Side-chain requirements of a minibinder for a Rubrobacteraceae DUF5615 protein

The site on this DUF5615 domain-containing protein from Rubrobacteraceae posed a problem of mixed chemistry. Hydrophobic side chains, which favor being covered, lay among arginines, whose charged tips need water or a polar partner. A binder had to accommodate both.

Target sequence: MRLILDAHVSGPVVGEALKREGHDIFAVDQRPDLEGLSDENLLALAVEEGRVLVTANVRHFLPLLRQMSVRGESHPGCILIPRSVRSEDFGAIINGTLKLLECTSQEDWIDRVAWIPK

Starting binder, 92 residues: GLDELIDRTLGREVTSPAIARLVKKHMVDVVRKVEKYAAGYSDDDRWEFTMRLYIAAPAEVREILSPDDYREFLRVFFKVANPVEAAHDAAN

The two are predicted to dock like this:
Amino acid sequence: MRLILDAHVSGPVVGEALKREGHDIFAVDQRPDLEGLSDENLLALAVEEGRVLVTANVRHFLPLLRQMSVRGESHPGCILIPRSVRSEDFGAIINGTLKLLECTSQEDWIDRVAWIPK
Amino acid sequence: GLDELIDRTLGREVTSPAIARLVKKHMVDVVRKVEKYAAGYSDDDRWEFTMRLYIAAPAEVREILSPDDYREFLRVFFKVANPVEAAHDAAN
């Protein structure tokens, strides 16, 4: 599965664990050239790359995704980290992401939005 | 009330009767659940509860719709959801 991790999602811990499970991970926090990337441009990068976005920034990304839907546009999918899951809870994020991806294809994630369980 | 707003907003959209019925069913369900279960919630908890319902409704219908019908459901559903959400915020 091709994923992109928002900057506050740890590339070294979460990204590497997901890579060990065979996923293709684009970790924004490991790209100095993307420092200061806006939420709009991160979503555009996810669409361009065909990557499922993983983010805790639910309040900013949900309106953007809803606007795409209102315009009839497709997105590659989004995994939302709830407030109850701290950014440092790497195990919850890793295991929750793997659970959501289980038995799914990249095509199954087009226009899908799902929460990390807690 | 919000039921009348749902009917009016939905009536402005050009879509199939089947899509319109699904959108109305799920939008009414979201409004009723927020009213019933979130009345004592903080603003943050009410917001997250509401968003979980807006995500659950599309997830449920995705299993029974073709990809094209699902995209049309999403377009209409969120076109209706925007003014319903704004009316709810104004009432608070």

All structures and binding effects described here were computed and would need experimental confirmation.

The starting binder engaged the target through helices 3 and 4. On helix 3, D44 formed salt bridges with target R59 and R83, and D45 and E48 also paired with R83. Binder W47, M51, R52 and I55 covered a patch comprising target V58, R59, L62, V113 and W115. Helix 4 ran past target R66, V70, G72, S74 and D111. Substitutions below always refer to the binder, and each mutant was made from the best design so far.

(1) Relative to the starting design, R52Y/F78L/N82G was predicted to bind less well. On helix 3, Y52 retained the contact with target W115 and added A114, but binder I55 lost its hold on W115. On helix 4, the smaller L78 still met target R66, whereas G82, having no side chain, gave up the hydrogen bond to that arginine. Poorer coverage of R66 and the helix-loosening tendency of glycine were plausible causes, though the substitutions were not separated. None was kept.

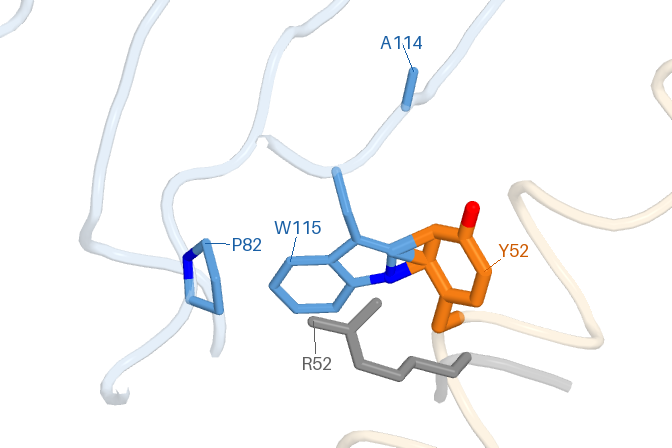
R52Y near target P82, A114 and W115, with the old side chain in gray, the new one in orange and target residues in blue. The close-ups each come from a single predicted structure, whose polar contacts are dashed; the text goes by what most predictions agree on, which may be fewer bonds.

(2) The D44E/E48A/R62D mutant showed far poorer predicted binding and was discarded. On helix 3, the longer E44 still paired with target R83 but no longer with R59. A48 lost the contacts with target R83 and W115, and the salt bridge from binder D45 to R83 also disappeared. D62 turned a like-charge encounter with target R112 into a salt bridge, yet this did not rescue the mutant. Disruption of the acidic cluster around R83 seemed the likeliest explanation.

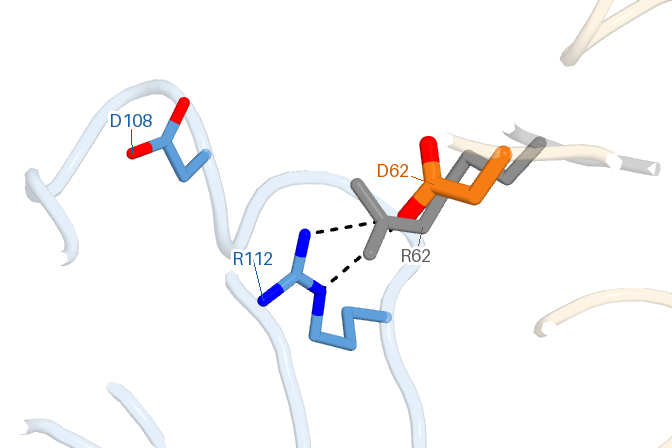
R62D beside target D108 and R112.

(3) R62Q tended to leave predicted binding alone. Binder R62, on helix 3, had rested against target R112 despite their shared positive charge. The neutral glutamine instead made a hydrogen bond to the backbone of target I110. The repulsion may have been mild, or its relief offset by the lost packing between the arginines. R62 was retained.

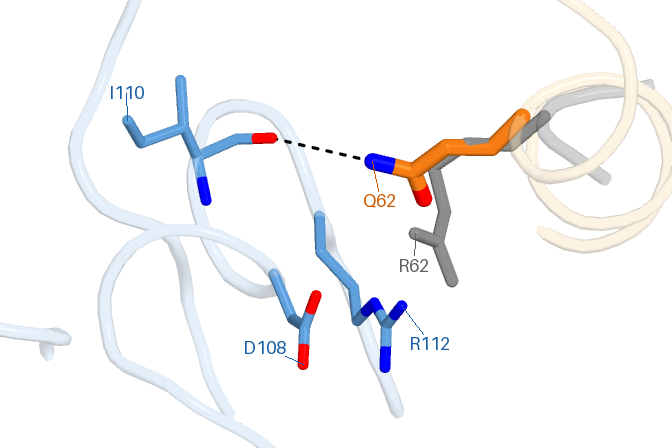
R62Q with target D108, I110 and R112.

(4) With K79F, the binder was likely on par with the best design so far in predicted affinity. The lysine on helix 4 had lain against target V70, which the phenylalanine only grazed. Binder R75 gained a contact with target S69, while binder R71 lost its contact with G72. The added hydrophobicity apparently found little surface to cover, and the substitution was not kept.

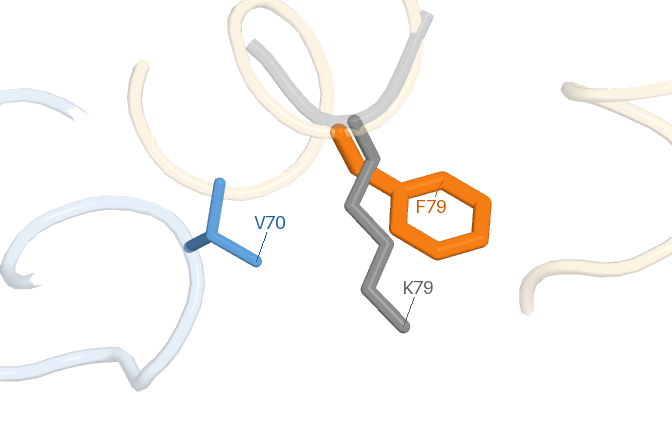
K79F next to target V70.

(5) According to the model, D45I/E48D/R75L probably lowered affinity by a large margin. On helix 3, I45 could not replace the salt bridge to target R83, and D48, one methylene shorter than glutamate, scarcely reached R83 and no longer covered W115. On helix 4, L75 left target V70 and only brushed S69 and G72, while binder L74 lost contact with target D111. As in mutant 2, losing the links from positions 45 and 48 to R83 accompanied a steep decline, suggesting that reach mattered as well as charge. The mutant was rejected.

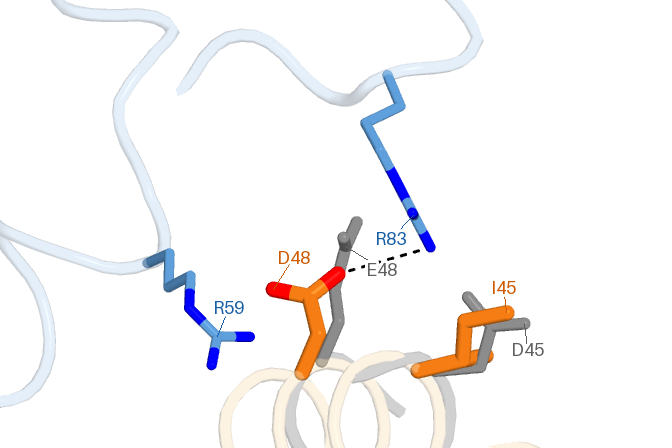
E48D and D45I near target R59 and R83, with the old binder laid onto the new pose.

(6) Against the best design so far, I55Y/F78W/K79Y was predicted to be equivalent. Y55 on helix 3 met the same target L62, V113 and W115 as the isoleucine had. On helix 4, W78 extended from target R66 to S69, Y79 made only a glancing contact with V70, and R71 left G72. Binder E48 exchanged its salt bridge with target R83 for a hydrogen bond to that residue's backbone and a contact with target P82, while binder D44 settled against R83. The interface thus appeared to accommodate larger rings, although gains and losses might have cancelled. Nothing was carried forward.

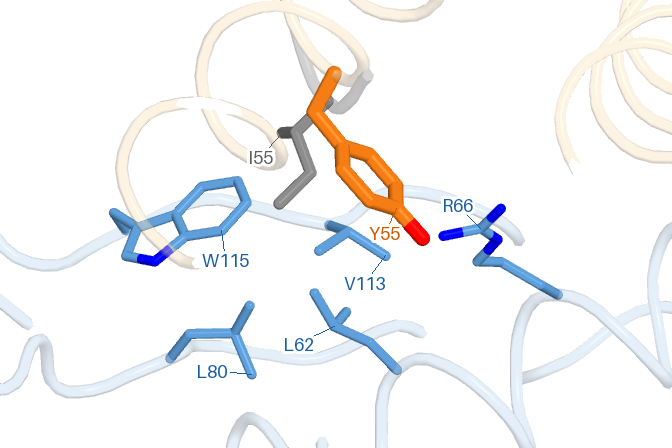
I55Y among target L62, R66, L80, V113 and W115.

(7) The Y70S/R71N/K79V mutant showed much poorer predicted binding and was dropped. It could not be placed reliably on the target, so its contacts were unknown. Beforehand, binder Y70 had lightly touched target D111, R71 had met target G72 and hydrogen-bonded to S74, and K79 had met target V70. All lay on helix 4, and each replacement was shorter and generally less favorable in a helix. Lost reach or a less stable helix could have been responsible.

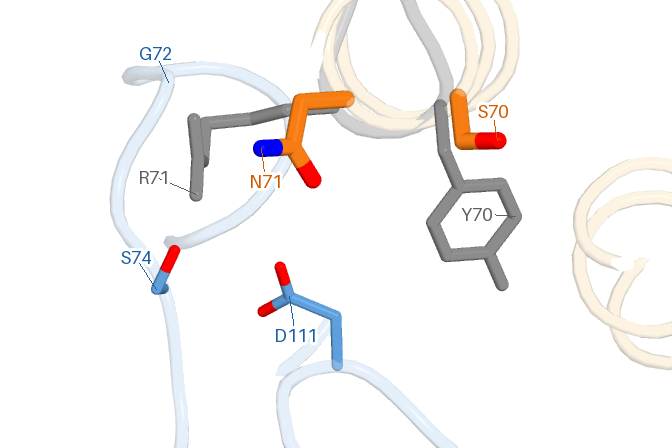
R71N and Y70S near target G72, S74 and D111, with the mutant laid onto the earlier design's pose.

(8) E48K/L74A/F78H tended to worsen predicted binding severely. Here too the binding mode was too uncertain for new contacts to be assigned. On helix 3, E48K put a positive charge where an acid had paired with target R83. On helix 4, L74A trimmed the side chain that had met target D111, and F78H offered a smaller, more polar ring to target R66. Charge repulsion was a reasonable suspect, but lost packing could also have contributed. All three were discarded.

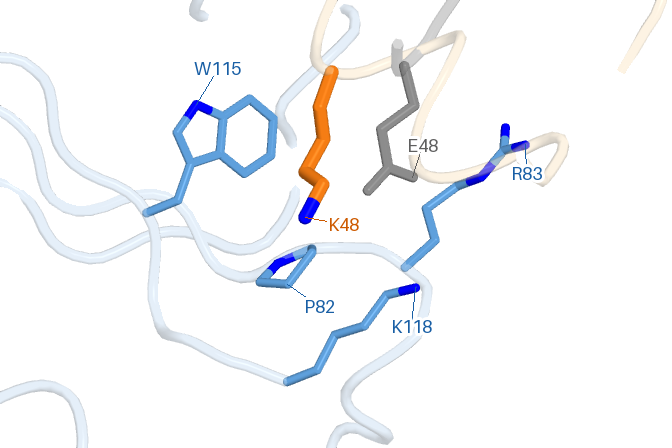
E48K with target P82, R83, W115 and K118.

(9) Y54E gave a binder whose predicted affinity was likely level with the best design so far. The tyrosine on helix 3 had made only marginal contact with target R66, whereas the glutamate formed a salt bridge to it. That arginine already had partners in binder N82 and E85, so another acid may have done little more than repay the cost of shedding water. Y54 stayed.

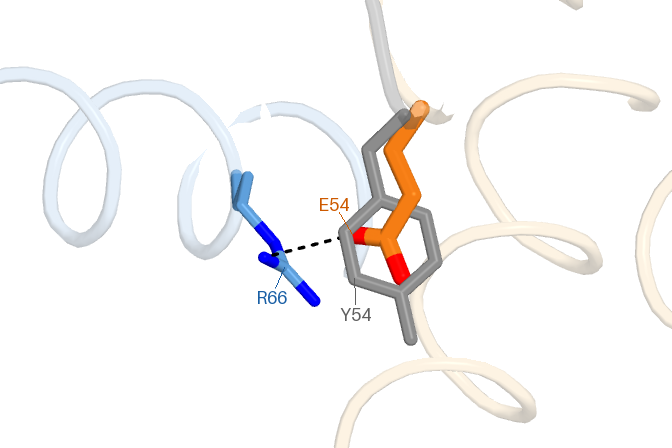
Y54E facing target R66.

(10) In the model, K79E probably did not alter affinity. Glutamate lay against target V70 much as lysine had, presumably through the aliphatic part of its side chain. Together with K79F, this suggested that this helix 4 position was fairly indifferent to charge. K79 was retained.

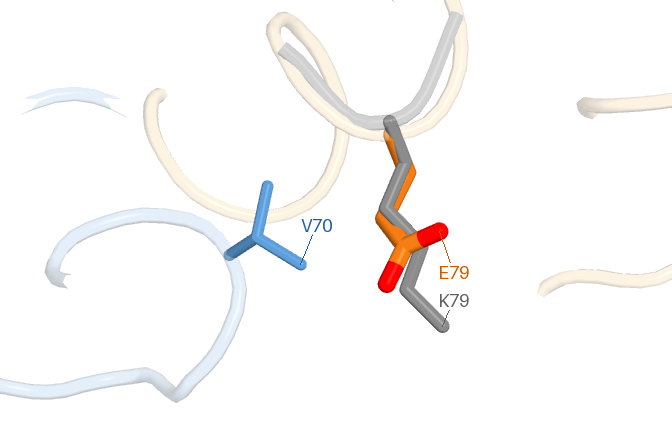
K79E beside target V70.

(11) Compared with the best design so far, F78T was predicted to be worse. The threonine on helix 4 still touched target R66 and also met V70; binder L74 gained target S69, and binder R71 lost G72. As a lone substitution, it tied the decline to position 78. A small, β-branched side chain probably covered the long arginine less well than a flat ring, and may also have suited the helix less. It was not kept.

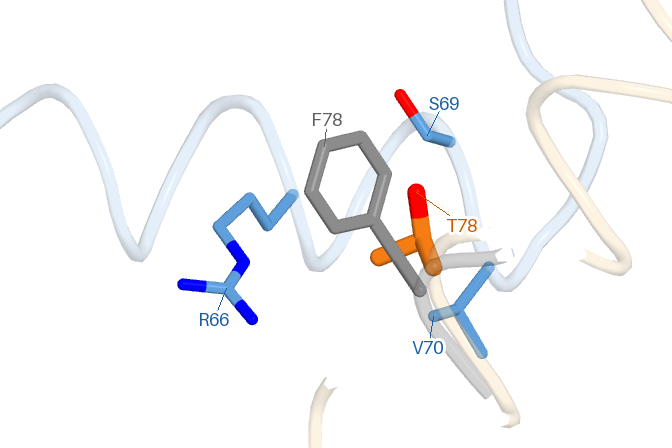
F78T with target R66, S69 and V70.

(12) The V30I/I64R/F78Y mutant showed better predicted binding. Neither position 30 on helix 2 nor position 64 on helix 3 contacted the target consistently, before or after substitution. Y78 preserved the ring against target R66 and extended to S69, a polar neighbor suited to its hydroxyl. This made F78Y an attractive explanation, but W78 had also reached S69 in mutant 6 without a net gain, and indirect effects of V30I or I64R could not be excluded. All three were carried forward in the new best design so far.

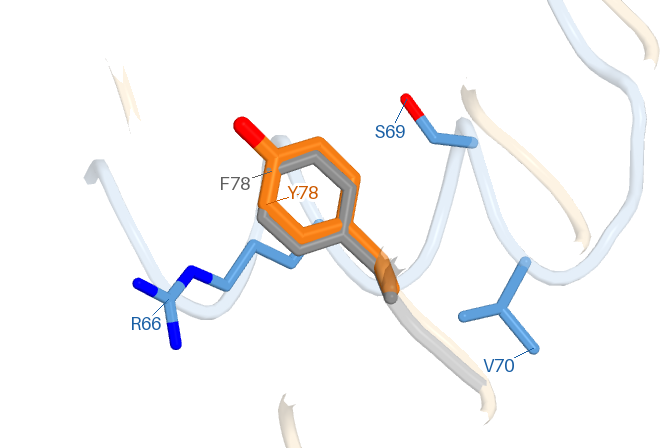
F78Y with target R66, S69 and V70.

(13) N82D tended to leave predicted binding where it was. In this background, N82 on helix 4 only skimmed target R66 and V70, and the aspartate formed a salt bridge with R66. As with Y54E, an additional acid at this already partnered arginine brought no evident benefit. N82 remained.

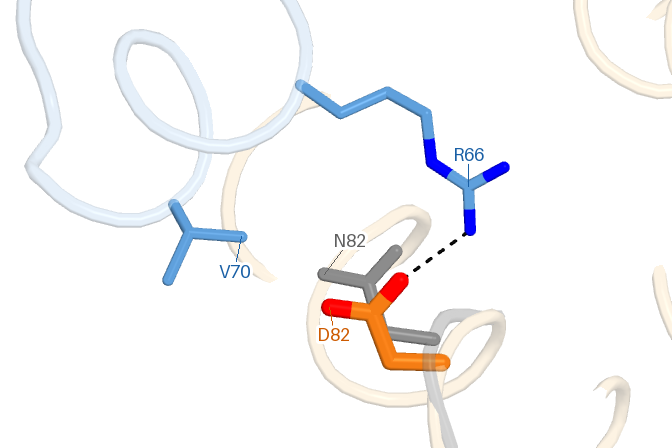
N82D near target R66 and V70.

(14) P83A made the binder likely better, in predicted affinity, than the best design so far. Neither the proline nor the alanine maintained any contact with the target, so direct interactions did not explain the gain. Proline lacks a backbone amide hydrogen and can distort a helix, so alanine may have regularized helix 4 between binder N82 and E85, which both faced target R66. P83A was carried forward.

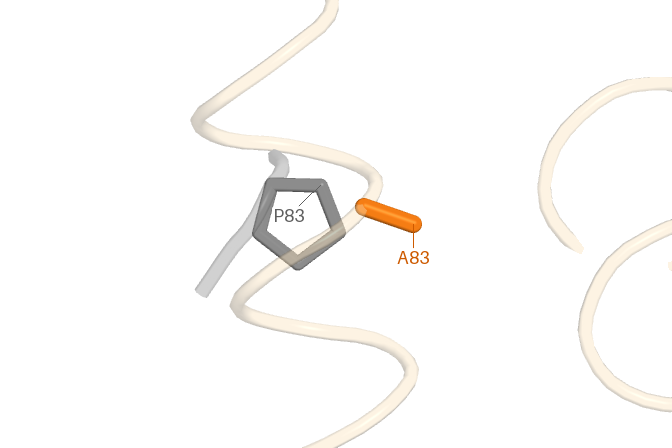
P83A, with no target residue close enough to be drawn.

(15) By the model's estimate, V14P/E35Q/N82D probably left affinity unchanged. Position 14, in a loop, and position 35, on helix 2, had no persistent target contact in either form. N82 now hydrogen-bonded to target R66, and D82 replaced that bond with a salt bridge. The neutral and charged partners seemed to serve about equally well, and none of the substitutions was adopted.

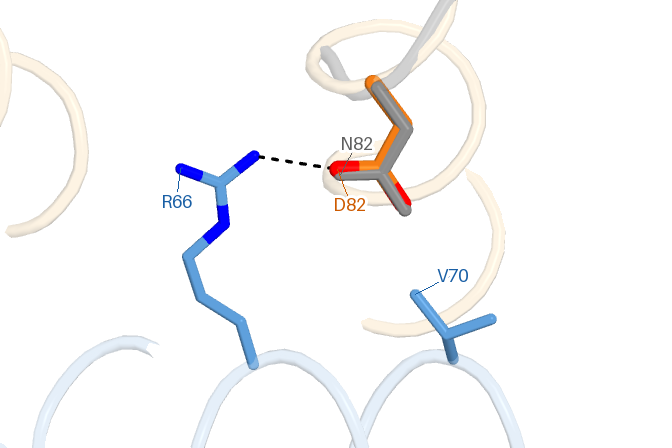
N82D beside target R66 and V70.

(16) Measured against the best design so far in the model, E35Q/R62Q/N82D was predicted to be equivalent. Q35 stayed clear of the target, Q62 replaced the like-charge approach to target R112 with a hydrogen bond, and D82 again paired with target R66. Binder Y54, however, lost its contact with R66. Better charge matching on paper yielded no net gain, and the mutant was set aside.

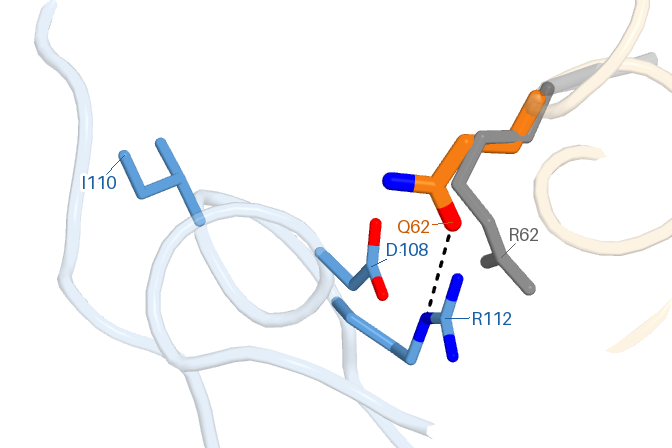
R62Q near target D108, I110 and R112.

(17) The R62Q mutant, now in the updated background, showed unchanged predicted binding. Glutamine hydrogen-bonded to both target R112 and the backbone of target I110. In agreement with mutant 3, this suggested that the neighboring positive charges cost little, perhaps because water screened them. R62 was again retained.

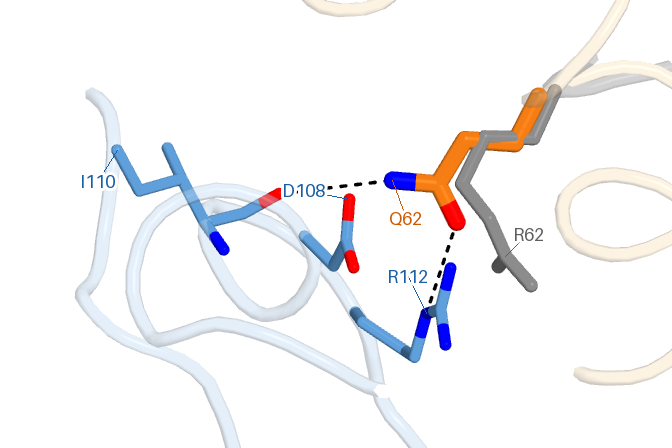
R62Q with target D108, I110 and R112.

(18) N82D, now alone in the background carrying A83, tended to leave predicted binding unaltered. The hydrogen bond to target R66 became a salt bridge, and binder D44 gained a salt bridge with target R83. The new ion pairs evidently offered no net advantage over the existing arrangement, and N82 was kept.

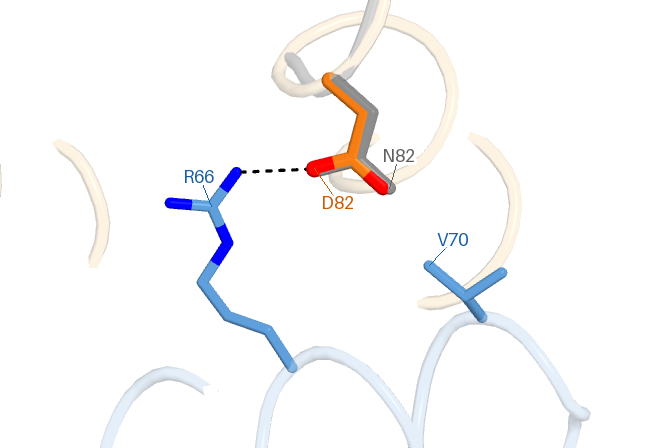
N82D facing target R66 and V70.

The best design overall was mutant 14, which differed from the start by V30I/I64R/F78Y/P83A. It was predicted to bind better than the starting design, and its interface was modelled with confidence.

Final binder sequence: GLDELIDRTLGREVTSPAIARLVKKHMVDIVRKVEKYAAGYSDDDRWEFTMRLYIAAPAEVRERLSPDDYREFLRVFYKVANAVEAAHDAAN

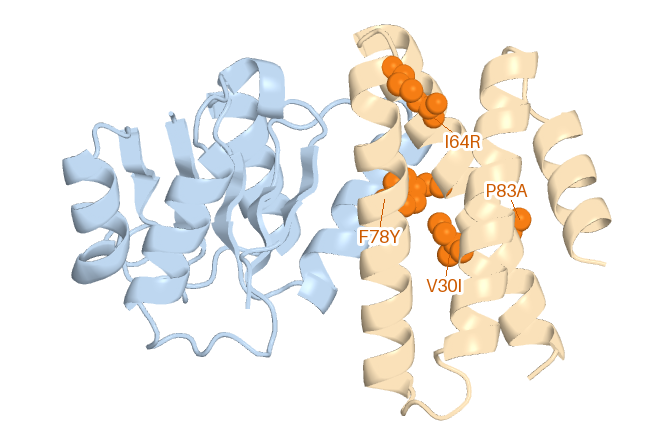
The whole final complex, with the target in pale blue, the binder in pale orange and the side chains that differ from the start as orange spheres.

Taken together, the predictions favored an acidic cluster on binder helix 3, with D44 facing target R59 and with D45 and a full-length E48 facing target R83. Every mutant that removed, shortened or reversed the acid at position 48 fared far worse, although always alongside other substitutions. Beside this cluster, binder W47, M51, R52 and I55 supplied broad side-chain surfaces over target V58, L62, V113 and W115; W47 and M51 were never varied.

On helix 4, the predictions favored a large aromatic residue at position 78 against target R66, polar partners for that arginine at 82 and 85, and alanine over proline at 83. They argued against a small side chain at 78 and, less specifically, against shortening the group at binder positions 70, 71, 74 and 75. Binder positions 54, 62 and 79 tolerated the single substitutions tried, and extra acids directed at target R66 brought no predicted gain.